Minibinder design against a DNA-binding response regulator

The target was a DNA-binding response regulator from the Bacteroidota/Chlorobiota group.

Target sequence: MNILIIEDEDSAATQLTAMVAVHFEQVDFAPVIDNVEDARDFLAARPAIDLIFLDINLSDGLSFSIFKDMVIDTPIIFTTAYDQYAIQAFELNSIDYLLKPIRSEKLTQAIDKFKRLDSRQQMLPDLQSIEKVRMLINAAGTYKRNFLVPYKDKLIPLGVADIAWFELQHTLVRGMTHDKASYFMEEKSLEELGAILDPWEFYRANRQFLVSRKAIKEVQHYFNGRLYVHVLPAPPEKILISKAKAGHFKAWMRSR

Starting binder: SDMETLVRNEMLLRSLKRLLEKVQEEERRRGGATKESREMVVWLQMMIAVTENYIRIAERRLQ

This is the structural model for those sequences.
């Protein structure tokens, strides 16, 4: 077992090393790294490390900035001095997170979780953790829920939940409701709409269509490995998913 | 599957980036960060970085 500790306080690193060592029959510790720059250089050489303990704040910056320059497959347990509120938020995700000063009970729980990981398992949020983050985001009012659309000399309130799909018609975006009402949107592109709408509710099927999950009735295999998405109300053109996106679309359909 | 992992992390990443934007907009409206908002920003930045890393892992596996 090869373990790396990235920590800028010598006493904290020494204490953590001793606490971790009791959990493994055979363990080798790499030299402690105390800054982001050296951590980046060390990890870029792809060393044989099985577990990383990573302090969020190091003397030269936020340690997770190393992910900008490289992909890290190795399991990470983060450490931090941030207070209990932040820890509660992280406990709702599958990322292991230890508040300093590190308590033996919490360290044992994190290491036991690491020991249960299959080599194929990633340190990824599970579906329950993802749903809890979505609930937090919804409570914050993060995604658009309502539009005001111009119609003649009026402004019509249009709820996002009432929209079945959006269509790009030349330079105009049209929204179609489940009740077959159609409105031109003030948004000028499907890209703009995609940025403000919940990605669990809407999928960019192709250049011309952004589709609500609720509008999809069935998905049919089509010519050349494409998928034909049947929606209600029926659009003026078939909604086709390219061969290249077919796997991505099916995965999105399964992600509810 | 690696594709399902990719899609879930892509959706999570978009949600995290949107929430970070909202927190920072509120900080600007208020005229500065609080202890709580500063800690939330760091947490969101960490989650974004980790999620981006897992997306890159999944993308490499699907090549």

All structures and changes in binding were predicted, not measured.

Trial 1. Relative to the starting binder, which served as the first template, tyrosine, tryptophan and phenylalanine in place of Ala49, Val50 and Asn53 left the predicted association about the same. Tyr49 gained a hydrogen bond to the backbone of target Thr74, while position 53 lost its bond to target Ile72. The bulkier rings apparently just traded contacts, and the template was kept.

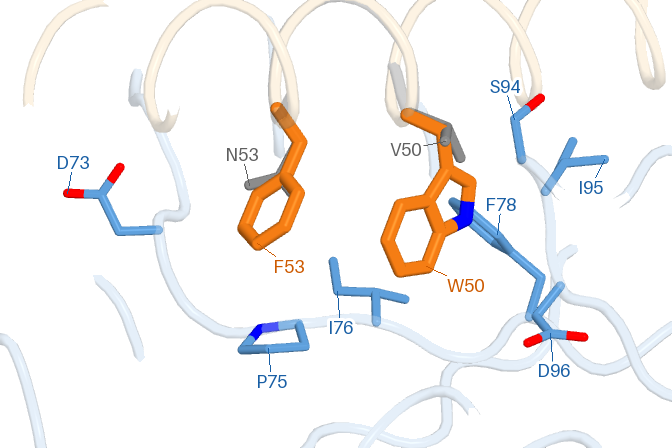
Phe53 and Trp50 (orange) in place of Asn53 and Val50 (gray, old binder laid onto the new pose), near target Asp73, Pro75 and Ile95 (blue). These views use one predicted model apiece and draw its polar contacts as dashes; the text counts only contacts that most of the models share.

Trial 2. With histidine, glutamine and leucine in place of Ser15, Glu39 and Trp43, the modelled interaction benefited greatly. His15 kept serine's hydrogen bond to target Tyr143 and also reached target Arg134 and Pro199. Gln39 removed a like charge beside target Asp83 and bonded to its backbone. Leu43 lay against target Tyr82, Ala86 and Ile87, whereas tryptophan had met Phe90. A closer fit on either helix could explain the gain. This variant became the template.

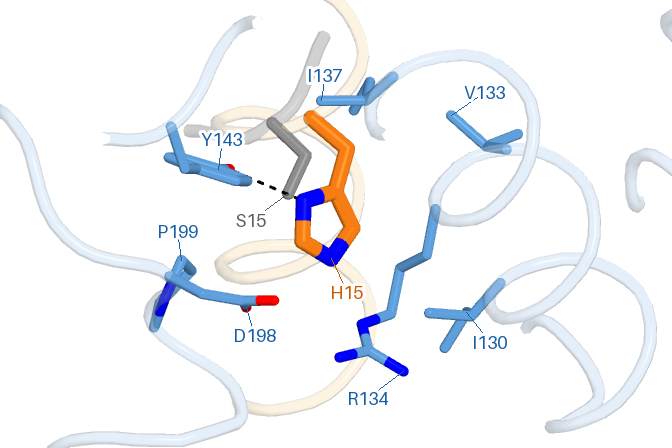
Histidine in place of Ser15, near target Arg134, Ile137, Tyr143 and Pro199.

Trial 3. With phenylalanine in place of Arg18, the target was expected to be held more tightly. The ring gave up arginine's hydrogen bond to the backbone of target Ala195, stayed against target Thr142 and Tyr143, and joined binder Leu19 in newly covering target Ile137. Burying that nonpolar side chain probably outweighed the lost bond. Phe18 was carried into the template.

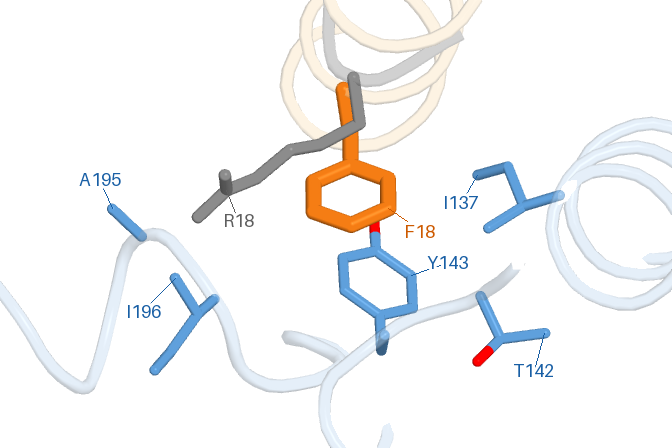
Phenylalanine in place of Arg18, near target Ile137, Thr142 and Tyr143.

Trial 4. Glutamate in place of Gln39, compared with the template, produced roughly equivalent predicted binding. It kept the contact with target Tyr82 and the backbone bond to target Asp83 despite the like charge. This suggested that the gain in trial 2 came mainly from position 15, position 43 or both. Gln39 stayed.

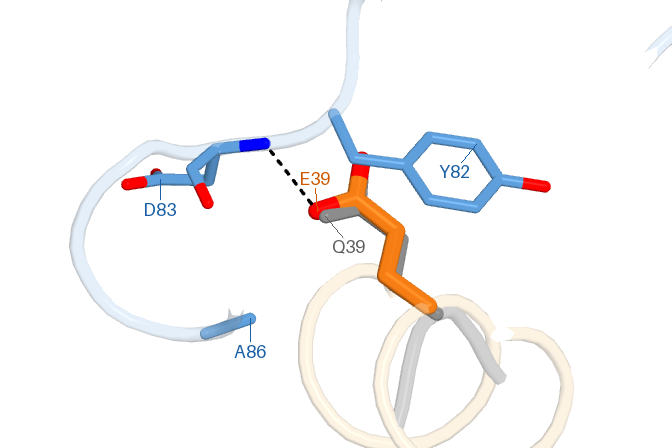
Glutamate in place of Gln39, near target Tyr82 and Asp83.

Trial 5. Relative to the template, leucine, glycine and serine in place of Arg14, Leu19 and Gln45 greatly weakened the predicted association. Leu14 could not make arginine's hydrogen bonds to the target backbone at Gly194 and Leu197. Gly19 only grazed target Ile137, where leucine had covered Phe90, Leu136 and Ile137, and it may also have destabilized the helix. Ser45 still met target Phe64. None was kept.

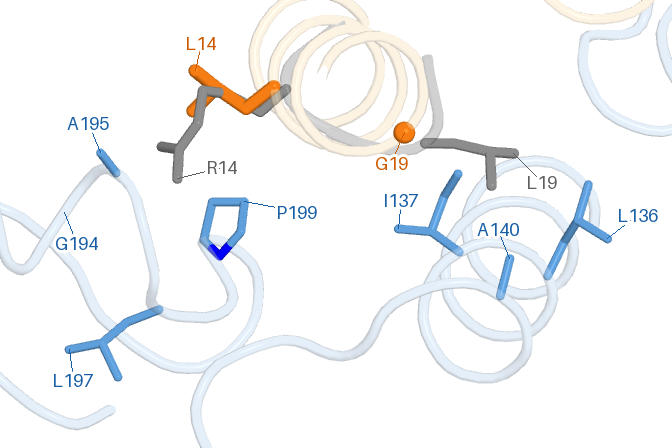
Leucine and glycine in place of Arg14 and Leu19, near target Ile137, Gly194 and Leu197.

Trial 6. With asparagine in place of Tyr54, the computed interaction suffered. The shorter side chain still touched target Met123 but lost tyrosine's contact and backbone hydrogen bond with target Ser94, probably for lack of reach. Tyr54 stayed.

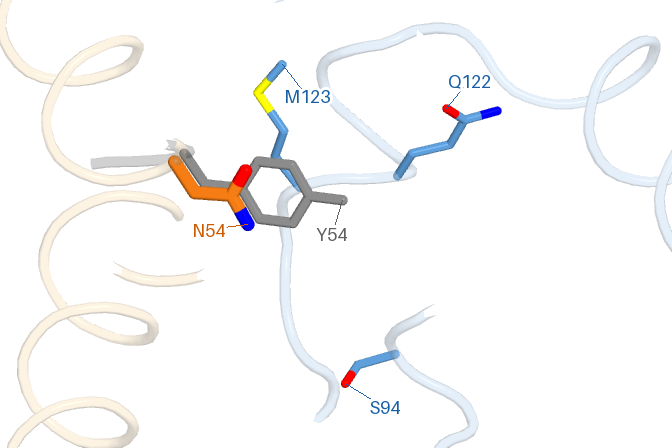
Asparagine in place of Tyr54, near target Ser94 and Met123.

Trial 7. With methionine, tryptophan and tyrosine in place of Asn9, Met11 and Leu43, the target was expected to be held far more weakly. Met9 lacked asparagine's bond to the target backbone at Met123, and binder Arg8 lost its own to target Pro125. Trp11 added target Trp252 and Ser255, while Tyr43 left target Tyr82 and Ala86 for Phe90. The added bulk may have shifted the binder, and the template was retained.

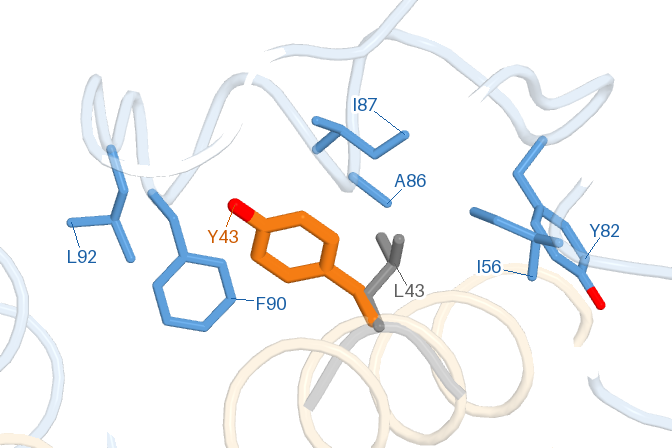
Tyrosine in place of Leu43, near target Tyr82, Ile87 and Phe90.

Trial 8. Phenylalanine, glutamate and tryptophan in place of Arg8, Gln39 and Tyr54 produced looser predicted binding than the template. Hydrogen bonds to the target backbone at Pro125, Asp83 and Ser94 disappeared, and Phe8 missed target Leu127 and Ile130. Since Glu39 alone had been neutral, positions 8 and 54 were the likelier causes. The variant was dropped.

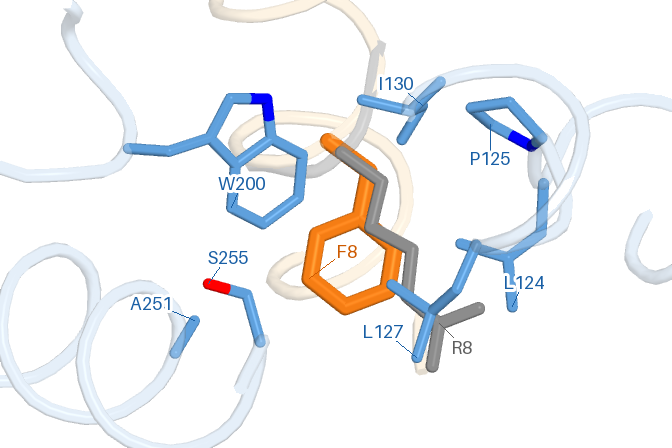
Phenylalanine in place of Arg8, near target Leu124, Pro125 and Ile130.

Trial 9. Relative to the template, aspartate in place of Glu4 scarcely altered the modelled association. It exchanged contact with target Leu124 for a salt bridge to target Arg254. Such pairs often gain little in competition with water, which may have applied here. Glu4 stayed.

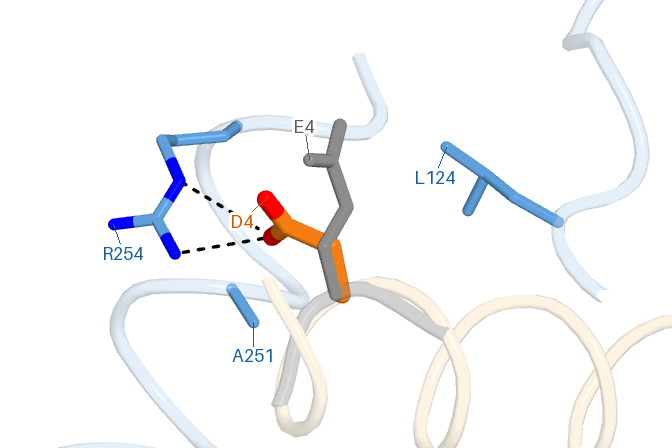
Aspartate in place of Glu4, near target Leu124 and Arg254.

Trial 10. With alanine, leucine and serine in place of Val42, Met46 and Asn53, the predicted interaction suffered badly. Ala42 no longer reached target Phe64, and Leu46 exchanged target Ile95 for Ile56. Ser53 lost the backbone bond to target Ile72 and only brushed that region. Shorter side chains probably left this hydrophobic surface poorly covered, although binder Arg8 also lost its bond to target Pro125. None was adopted.

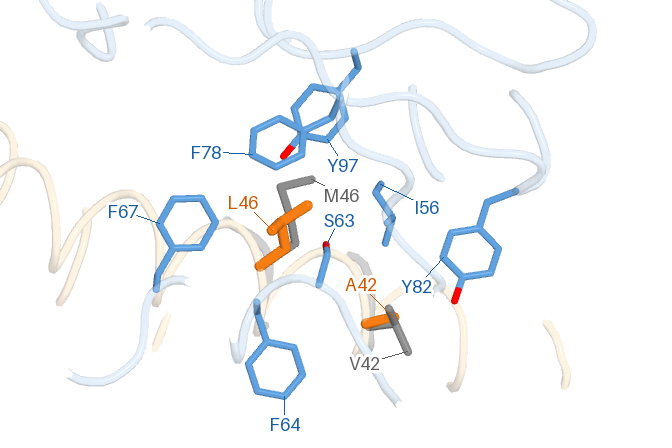
Leucine and alanine in place of Met46 and Val42, near target Ile56, Phe64 and Phe78.

Trial 11. With methionine in place of Arg8, the target was expected to be held more weakly. Methionine kept arginine's nonpolar contacts and added target Trp200 and Ser255, but could not bond to the backbone of target Pro125. As with Phe8, that bond seemed to matter, though both variants also separated binder Leu12 and Arg61 from target Leu92 and Ser119. Arg8 stayed.

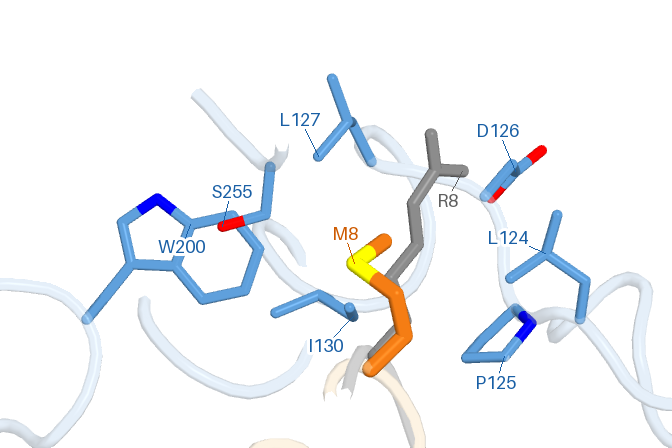
Methionine in place of Arg8, near target Pro125, Trp200 and Ser255.

Trial 12. Leucine in place of His15, with isoleucine in place of both Phe18 and Leu43, produced predicted binding about equal to the template's. Positions 15 and 18 lost target Tyr143, including histidine's hydrogen bond, but still covered target Ile137. Ile43 kept leucine's contacts and added target Phe90. Nonpolar coverage seemed sufficient here, although gains and losses could have cancelled. The template was unchanged.

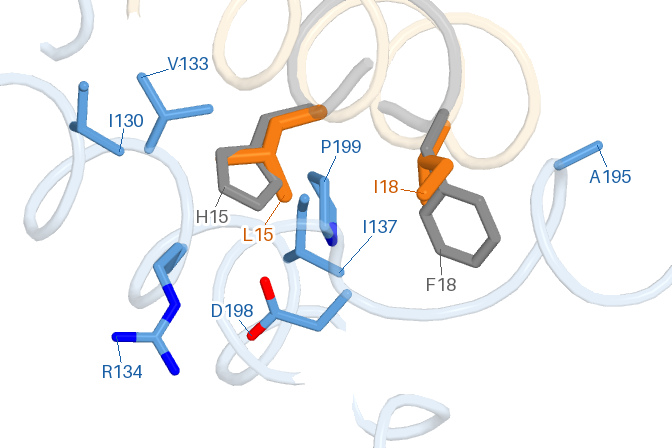
Leucine and isoleucine in place of His15 and Phe18, near target Arg134, Ile137 and Pro199.

Trial 13. Relative to the template, aspartate in place of Met47 made little difference to the computed association. It lost target Phe90 and Leu92, kept Ile95 and formed a hydrogen bond to target Tyr97. That bond may have offset the cost of a charge in nonpolar surroundings. Met47 stayed.

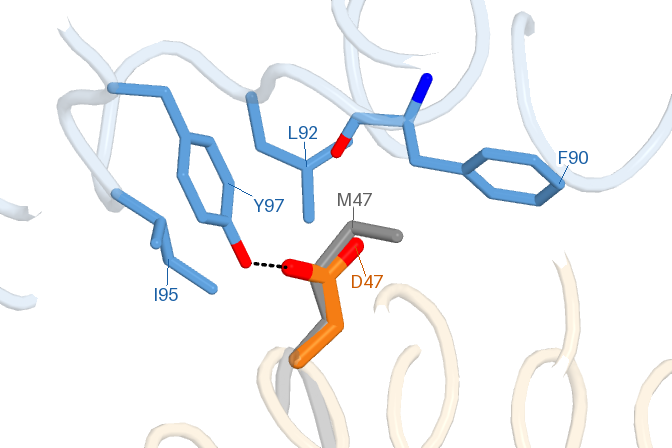
Aspartate in place of Met47, near target Phe90, Ile95 and Tyr97.

Trial 14. With valine, serine and leucine in place of Leu6, Leu12 and Ala49, the modelled interaction suffered severely. Leu12 had nestled among target Leu92, Pro125, Ile130 and Val133, a patch that serine hardly reached, and binder Arg8 again lost its backbone bond. Leu49 traded target Phe67 for Lys68, while position 6 had little contact to lose. Ser12 was a plausible cause but was not tested alone. The variant was set aside.

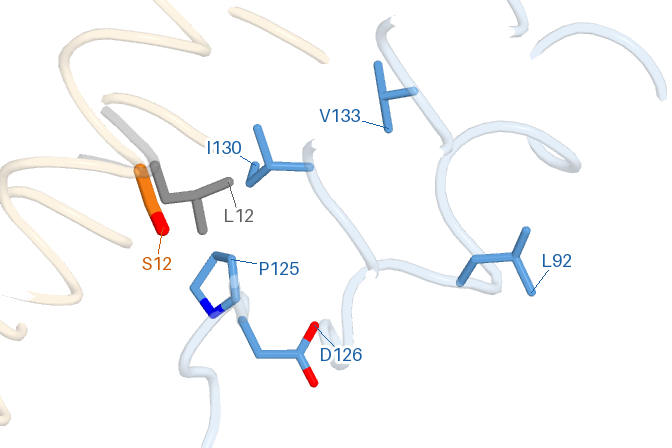
Serine in place of Leu12, near target Leu92, Pro125, Ile130 and Val133.

Trial 15. With leucine, isoleucine and methionine in place of Val7, Gln39 and Tyr54, the target was expected to be held much more weakly. Leu7 lost target His248, and Ile39 and Met54 lacked the bonds to the target backbone at Asp83 and Ser94. The loss at position 54 echoed trial 6, but each substitution's share remained unknown. The template was kept.

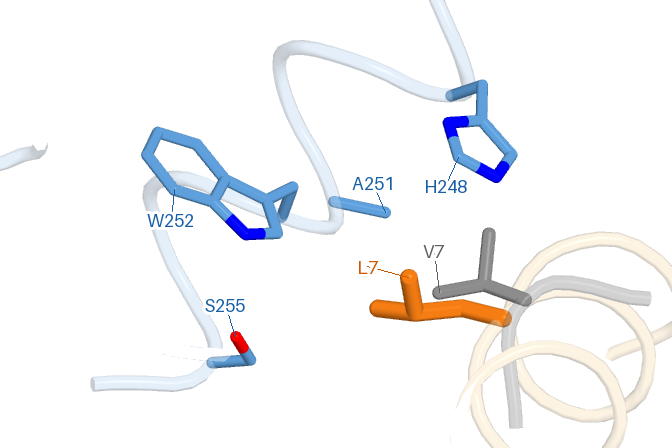
Leucine in place of Val7, near target His248, Ala251 and Trp252.

The best design was the template from trial 3, carrying His15, Phe18, Gln39 and Leu43. It was predicted to bind far better than the starting binder, with a confidently modelled interface.

Final binder: SDMETLVRNEMLLRHLKFLLEKVQEEERRRGGATKESRQMVVLLQMMIAVTENYIRIAERRLQ

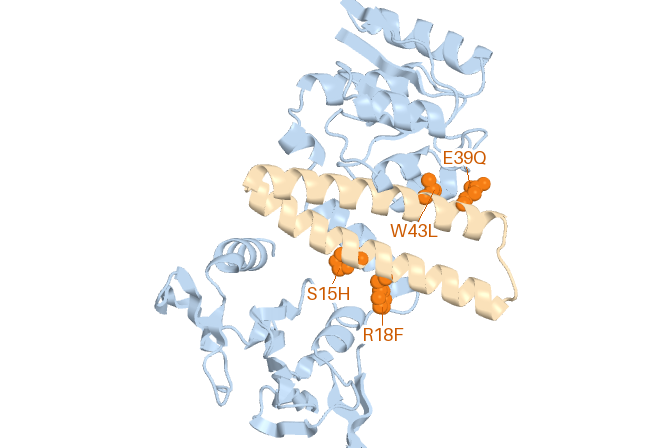
The final complex, with the target pale blue, the binder pale orange and side chains that differ from the start as orange spheres.

Overall, the predictions favored broad nonpolar coverage anchored by hydrogen bonds to the target backbone. Single substitutions gave the clearest evidence, supporting binder Arg8 bonded to target Pro125, binder Tyr54 bonded to target Ser94, and a hydrophobic residue at position 18 over target Ile137.

Grouped substitutions gave less certain support to the rest. On the binder's first helix, they favored leucines at 12 and 19, histidine or leucine at 15, and the hydrogen bond donors Asn9 and Arg14. On the second, they favored Val42 and Met46 against target Phe64, leucine or isoleucine over an aromatic ring at 43, and asparagine at 53. Binder positions 4, 39 and 47 tolerated the acidic replacements tried. The predictions argued against shrinking the hydrophobic contact residues, and against giving up the backbone bonds at positions 8 and 54, even for extra nonpolar contact.